User: The target is the DUF937 domain-containing protein from Acidocella, possibly just one domain of it.

Target sequence: MSLFGNLSGLFTEFQSLQSNQLAGPLMNELSQHGIDGVDGLVDRFAQTGFGEHVGSWIGNGQNLPLDQDSIQRVLGQPVLQGLADKYGLDTSQVSAMLAQHLPGIIDHLTPGGQTPNGQTAADVQG

Starting minibinder: SNMTIEEAIELLEYMIRQTLIMIRGNAREYRINKALGEAGDEEAAREARKLARFLRQRRRLLRKLRRALREARRIAAQ

Backbone model:
Amino acid sequence: MSLFGNLSGLFTEFQSLQSNQLAGPLMNELSQHGIDGVDGLVDRFAQTGFGEHVGSWIGNGQNLPLDQDSIQRVLGQPVLQGLADKYGLDTSQVSAMLAQHLPGIIDHLTPGGQTPNGQTAADVQG
Amino acid sequence: SNMTIEEAIELLEYMIRQTLIMIRGNAREYRINKALGEAGDEEAAREARKLARFLRQRRRLLRKLRRALREARRIAAQ
Repeated sequence: MSLFGNLSGLFTEFQSLQSNQLAGPLMNELSQHGIDGVDGLVDRFAQTGFGEHVGSWIGNGQNLPLDQDSIQRVLGQPVLQGLADKYGLDTSQVSAMLAQHLPGIIDHLTPGGQTPNGQTAADVQG
Repeated sequence: SNMTIEEAIELLEYMIRQTLIMIRGNAREYRINKALGEAGDEEAAREARKLARFLRQRRRLLRKLRRALREARRIAAQ
């Protein structure tokens, strides 16, 4: 077994553990700010100019990366502060962590390439 | 194409850094909830047990990542 084969398994475990840990608190905090479920989050990305990004995460292709500043623009300080309180981190740490993991969180929450209400990559990238 | 050994090291260092951040946060929350649970707050006691499970999972992953990083650095030094 090569280092790179082992690395792939470790990255998968890392991503799964981080995504599962983050998804629940994220969705709960979003609902407290009027963003309802994955559909609300997807709408927020589209409304803030990141429809191409969120569409790539829903679709079957490669996920477009998102930077920390973009996370702050999409979610806003009140959401980030609420998450920071729940994780015991500061908001800079939360936004960096979400920038890395949010594509996986959205992907995890949109099995079959659709949100619960049926939004697809085409719907949000158009 | 295949990742270089230097790219593998950077990825491992990143994963270790993120795992440590989450351990620190979980540990802080664990201490708070454990203290409240010992004072009689049953919901806090349940939360502390959940956080303890999360800490074990992340510490196990951290050990695997550190081992992989040592191996990667050994290869890069050859």

Reply: All structures and binding outcomes here are predictions, with no experimental measurements behind them.

User: The binder's Leu61, in its second helix, rests against the target's Glu13, Phe14 and Leu17. Is L61K predicted to be a gain-of-affinity substitution?

Reply: No, it sharply reduces predicted affinity, and the mutant has no reliable bound structure. The likely problem is putting a charge against the nonpolar Phe14 and Leu17. The baseline, meaning the best design so far, remains the starting sequence.

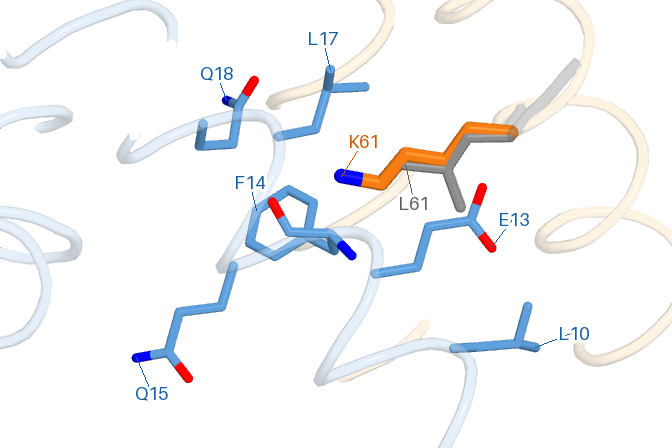
L61K overlaid on the earlier pose near target Glu13, Phe14 and Leu17, with the old side chain gray, the new one orange and target residues blue. These views use one predicted model apiece and draw its polar contacts as dashes; the description keeps to bonds found in a majority of the models.

User: Binder Leu51, also in the second helix, makes no consistent contact with the target. Say whether L51I raises predicted binding.

Reply: It doesn't; predicted binding is flat. Ile51 stays off the target too, so exchanging these similar side chains probably matters little. Binder Ala72 picks up a contact with target Leu3, but the substitution is not kept.

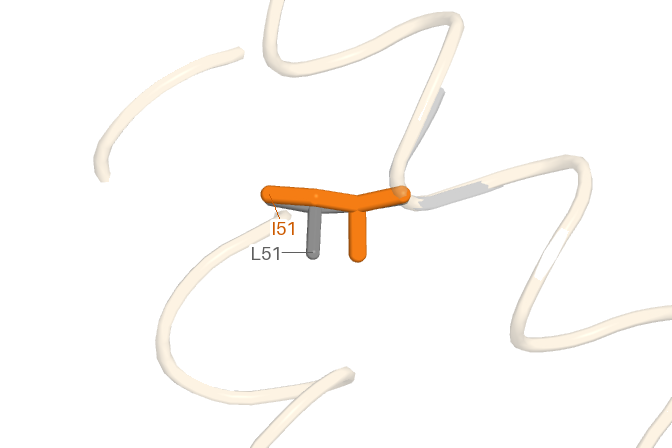
L51I, with no target residue close enough to draw.

User: Return to binder Leu61, lying on target Glu13, Phe14 and Leu17. True or false: compared with the baseline, L61R changes modelled binding very little.

Reply: False; modelled binding deteriorates, though less than with lysine. Again the binder cannot be placed with confidence. Arginine could in principle pair with Glu13, but that apparently does not make up for losing leucine's nonpolar fit.

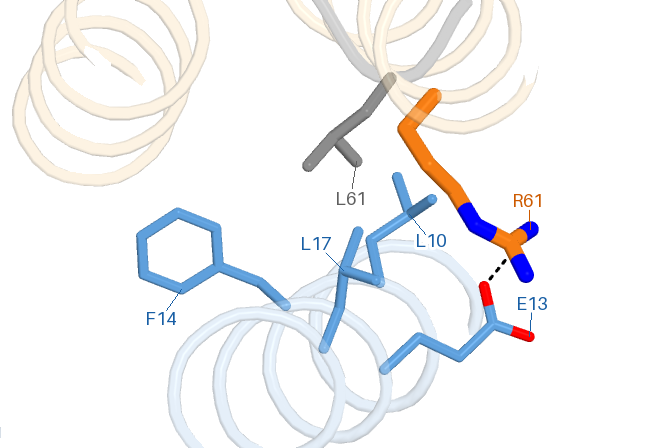
L61R beside target Leu10, Glu13, Phe14 and Leu17.

User: Met3, in a loop at the binder's start, touches target Phe4. Is binding expected to survive M3H intact?

Reply: Yes, it is predicted to stay intact. His3 has no lasting hold on the target, and binder Ile75 loses target Leu3. These peripheral contacts seem to contribute little. With no gain, Met3 stays.

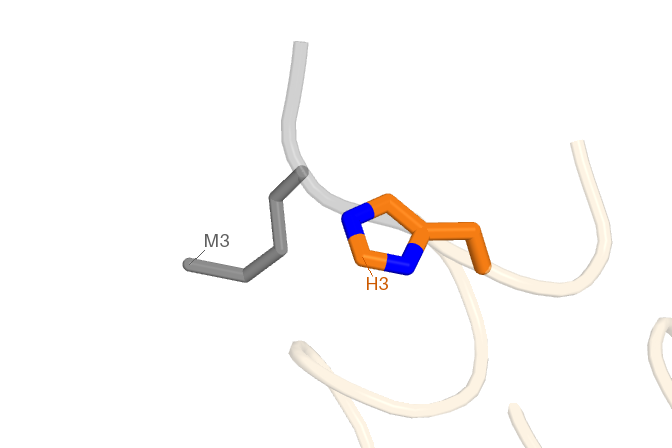
M3H, with no target residue within drawing range.

User: Met15, in the binder's first helix, sits against target Phe11 and Phe14. Is M15W a gain-of-affinity substitution in the predictions?

Reply: No, it lowers predicted affinity and leaves the binding arrangement uncertain. A flexible methionine can mold itself around two aromatic rings, whereas tryptophan may be too large and rigid for that space.

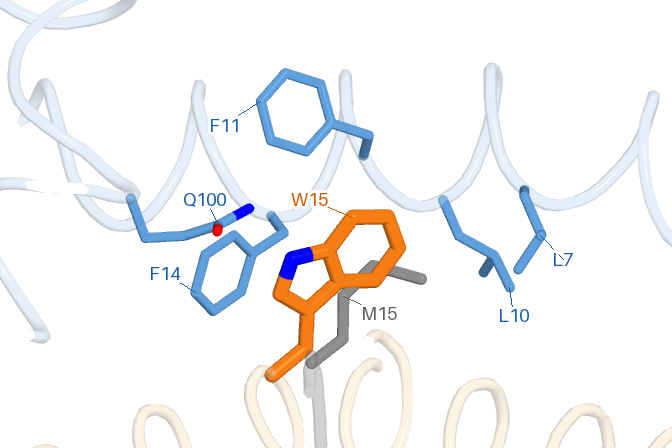
W15 of the M15W mutant beside target Leu7, Leu10, Phe11, Phe14 and Gln100.

User: Gln57, in the binder's second helix, leans on target Leu17. Say whether Q57N raises computed binding.

Reply: It doesn't; computed binding is level. The shorter asparagine only grazes Leu17, which suggests that this contact is a minor one. The baseline keeps glutamine.

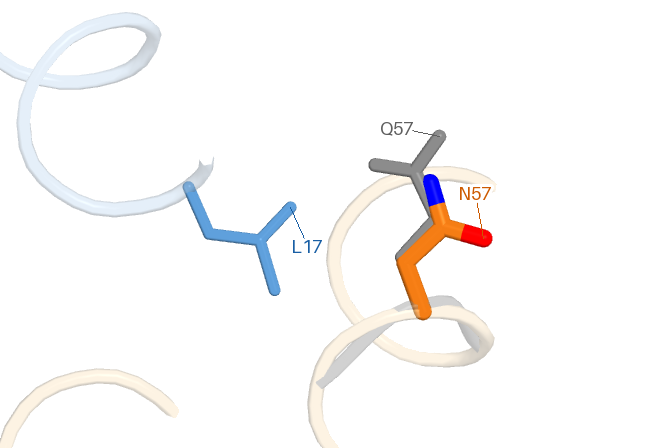
Q57N next to target Leu17.

User: Ile75, near the end of the binder's second helix, contacts target Leu3. True or false: I75L changes predicted binding very little.

Reply: True, predicted binding is about the same. Leu75 still meets Leu3, and binder Ala72 joins it there. The two isomers appear to serve equally well, and Ile75 remains.

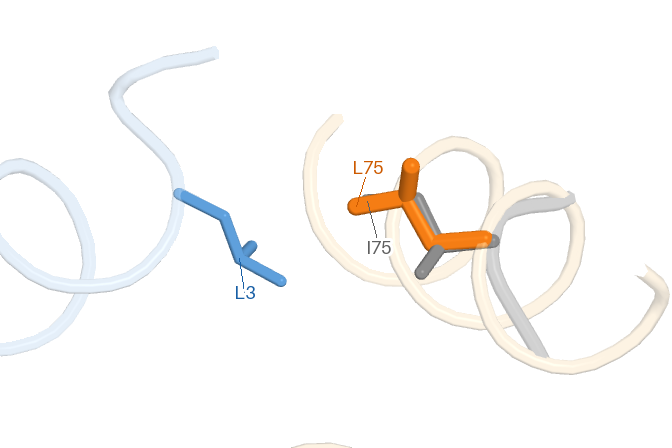
I75L next to target Leu3.

User: Arg28, in the binder's first helix, lies against Gly88 in a target loop. Does modelled binding survive R28E intact?

Reply: Yes, modelled binding holds despite the charge reversal. Glu28 makes no stable contact, binder Met22 loses target Tyr87, and binder Ile75 loses target Leu3. Arginine's touch on the loop seems dispensable, but the baseline stands.

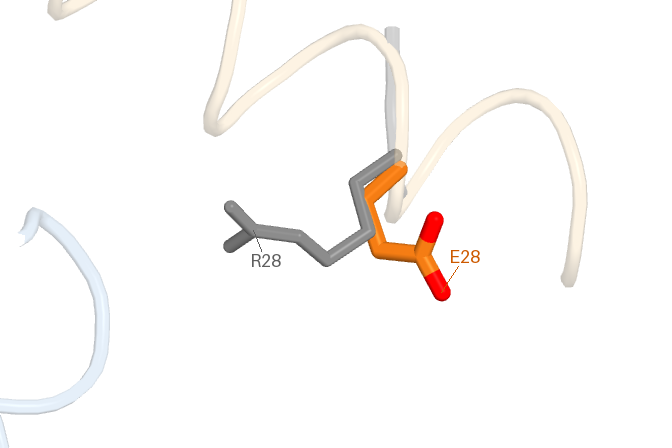
R28E, with no target residue near enough to show.

User: Lys64, in the binder's second helix, lies along target Leu10 and forms a salt bridge with target Glu13. Is K64R expected to be a gain-of-affinity substitution?

Reply: No, predicted affinity is unchanged. Arginine reproduces both interactions, as suits another long, positively charged side chain, and is not adopted.

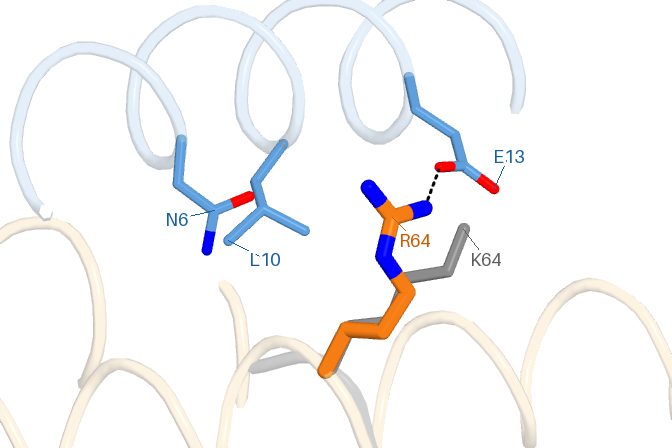
K64R beside target Asn6, Leu10 and Glu13.

User: Leu11, in the binder's first helix, nestles against target Leu7 and Phe11. Say whether L11V raises predicted binding.

Reply: It doesn't; predicted binding hardly moves. The smaller valine just brushes Leu7 and no longer reaches Phe11. Binder Leu12 and Met15 may cover those two residues well enough to compensate. Leu11 is retained.

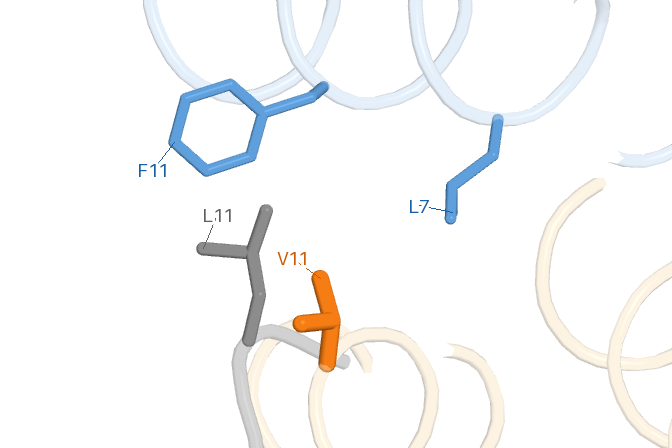
L11V beside target Leu7 and Phe11.

User: Gly25, in the binder's first helix, makes only glancing contact with target Tyr87 and Gly88. True or false: compared with the baseline, G25M changes computed binding very little.

Reply: False; computed binding improves. Met25 settles against Tyr87, while binder Met22 gives up that ring. Binder Gln57 also gains a hydrogen bond to target Gln21, and binder Ala72 contacts target Leu3. Methionine probably supplies nonpolar surface where glycine had no side chain, and it may steady the helix too. This mutant becomes the baseline.

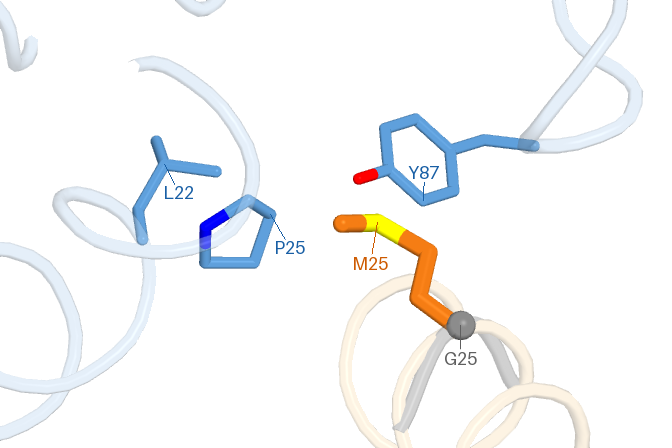
G25M beside target Leu22, Pro25 and Tyr87.

User: On that baseline, binder Leu61 still covers target Glu13, Phe14 and Leu17. Is binding predicted to survive L61W intact?

Reply: No, predicted binding weakens. Tryptophan touches all three and adds target Leu10, but binder Gln57 loses both target Leu17 and its hydrogen bond to target Gln21. Farther off, binder Ile5 replaces Met3 on target Phe4, and binder Arg28 bonds to the backbone of target Asp85. The bulky ring may displace its neighbors, so touching more of the target need not mean fitting better.

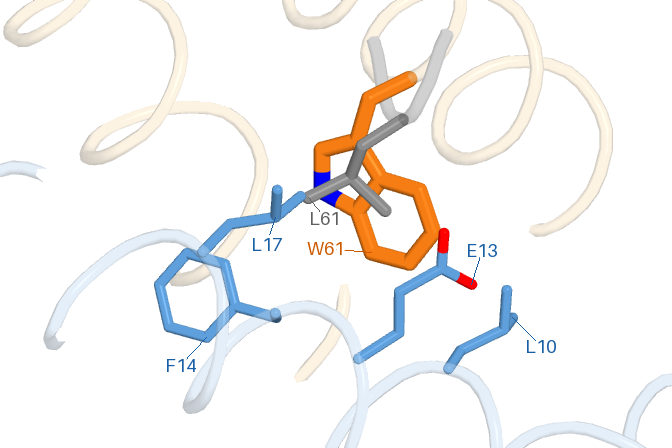
L61W beside target Leu10, Glu13, Phe14 and Leu17.

User: Take the same binder leucine, on the same three target residues. Is L61E a predicted gain-of-affinity substitution?

Reply: No, predicted affinity drops. Glu61 still touches Glu13 and Leu17, but it loses Phe14 and brings its negative charge close to that of Glu13. Binder Asn26 gains a hydrogen bond to target Gln21, while binder Ala72 leaves target Leu3. Repulsion probably contributes, but since positive charges and tryptophan also fare worse, the broader need seems to be a medium-sized nonpolar side chain.

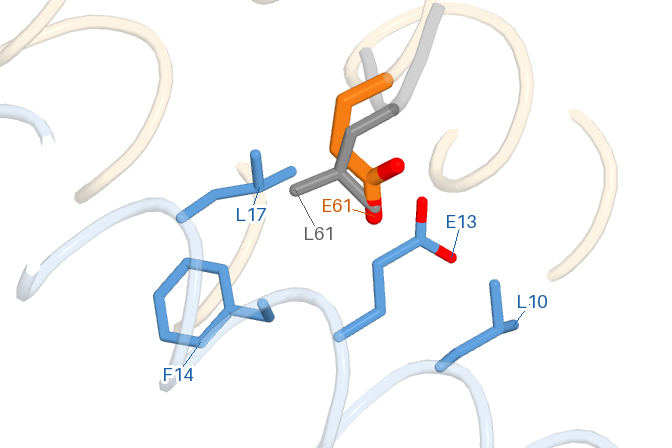
L61E beside target Leu10, Glu13, Phe14 and Leu17.

User: Binder Lys64 has its contact with target Leu10 and its salt bridge to target Glu13. Say whether K64A raises modelled binding.

Reply: It doesn't; modelled binding stays where it was. Alanine drops the salt bridge and scarcely reaches Leu10, and binder Leu61 loses target Leu17. As lysine, arginine and alanine all perform alike, the bridge probably adds little, as is common for charge pairs exposed to water. Lys64 stays.

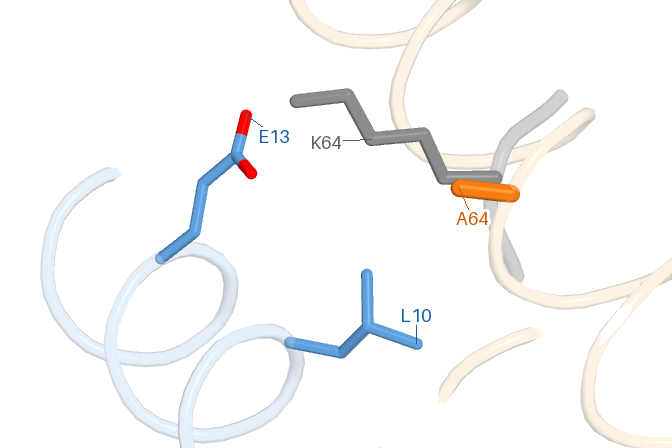
K64A beside target Leu10 and Glu13.

User: Binder Ile75 sits on target Leu3. True or false: I75M changes expected binding very little.

Reply: True, the prediction is essentially unchanged. Methionine keeps the Leu3 contact, as leucine does, so this spot seems indifferent to the exact nonpolar shape. The substitution is not carried forward.

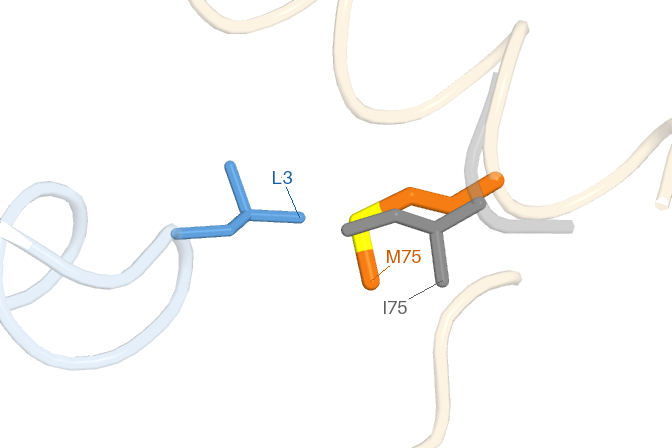
I75M next to target Leu3.

User: Phe54, in the binder's second helix, presses against target Gln21. Does computed binding survive F54L intact?

Reply: No, computed binding declines. Leu54 makes no dependable target contact, and binder Gln57 loses its hydrogen bond to Gln21, although binder Arg28 gains one to the backbone of target Asp85. The broad aromatic ring may hold Gln21 in place for its polar partners in a way leucine cannot.

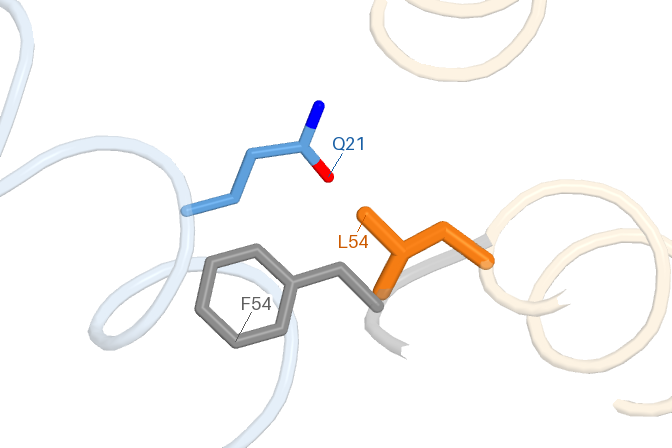
F54L next to target Gln21.

User: The binder's Gln18, in its first helix, rests on target Phe14. Is Q18E predicted to be a gain-of-affinity substitution?

Reply: Yes, predicted affinity improves greatly. Glu18 keeps Phe14, adds target Met97, and forms hydrogen bonds to target His101 and the target's own Gln18. Glutamate is nearly the same shape as glutamine, but its charged end is a stronger hydrogen-bond acceptor, which plausibly suits His101. The new baseline carries G25M and Q18E.

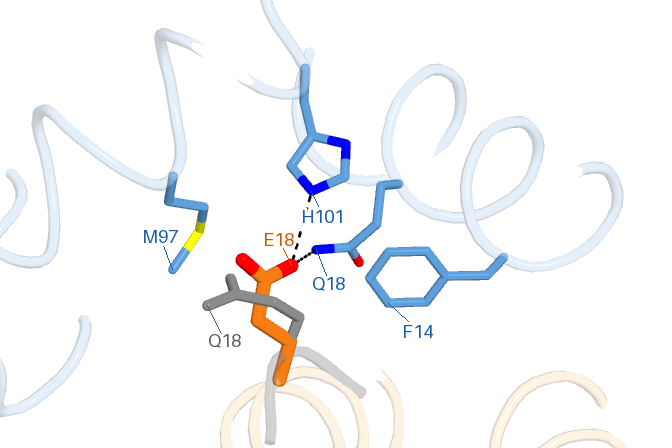
Q18E beside target Phe14, Gln18, Met97 and His101.

User: Arg58, in the binder's second helix, hydrogen-bonds to target Gln18 and Gln21. Say whether R58D raises predicted binding.

Reply: It does; predicted binding strengthens. Asp58 bonds only to Gln21, while binder Ile21 gains a contact with target Met97 and binder Met22 with target Gln21. Removing the long arginine may let the first helix settle closer, though the contacts alone do not establish the cause. R58D joins the baseline.

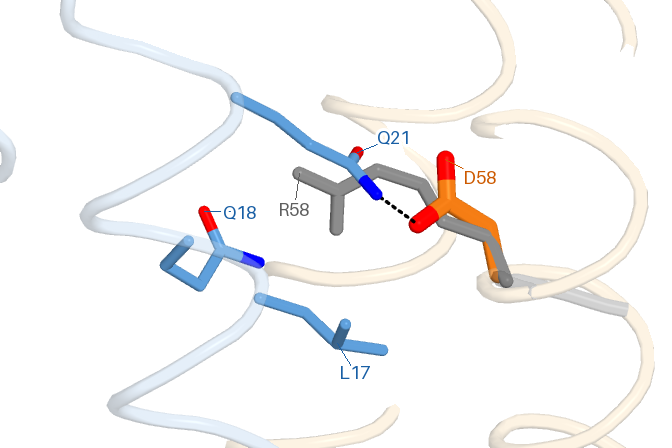
R58D beside target Leu17, Gln18 and Gln21.

User: Which design comes out best overall?

Reply: The one combining G25M, Q18E and R58D. It is predicted to bind far better than the starting design, and its interface is modelled with confidence.

Final sequence: SNMTIEEAIELLEYMIRETLIMIRMNAREYRINKALGEAGDEEAAREARKLARFLRQDRRLLRKLRRALREARRIAAQ

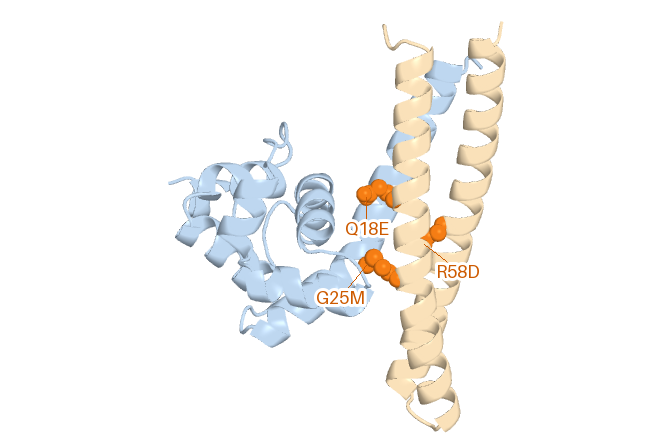
The final complex, with the target pale blue, the binder pale orange and the side chains that differ from the start as orange spheres.

User: What does this target want from a binder?

Reply: The predictions favor well-fitted nonpolar side chains along the target helix bearing Phe11, Phe14 and Leu17, particularly leucine at binder position 61 and a flexible methionine at 15. Further along, they favor methionine at binder position 25 against target Tyr87, and an aromatic ring at 54 against target Gln21.

Among polar contacts, the largest predicted gain comes from glutamate at binder position 18, within reach of target His101. With that in place, a short aspartate at 58 is preferred to arginine, joining binder Asn26 and Gln57 in hydrogen bonding to target Gln21.

Binder positions 3, 11, 28, 51, 57, 64 and 75 tolerate the substitutions tried, without a predicted gain. The changes the predictions argue against are a charge of either sign at binder position 61, tryptophan at 15 or 61, and trading the ring at 54 for leucine.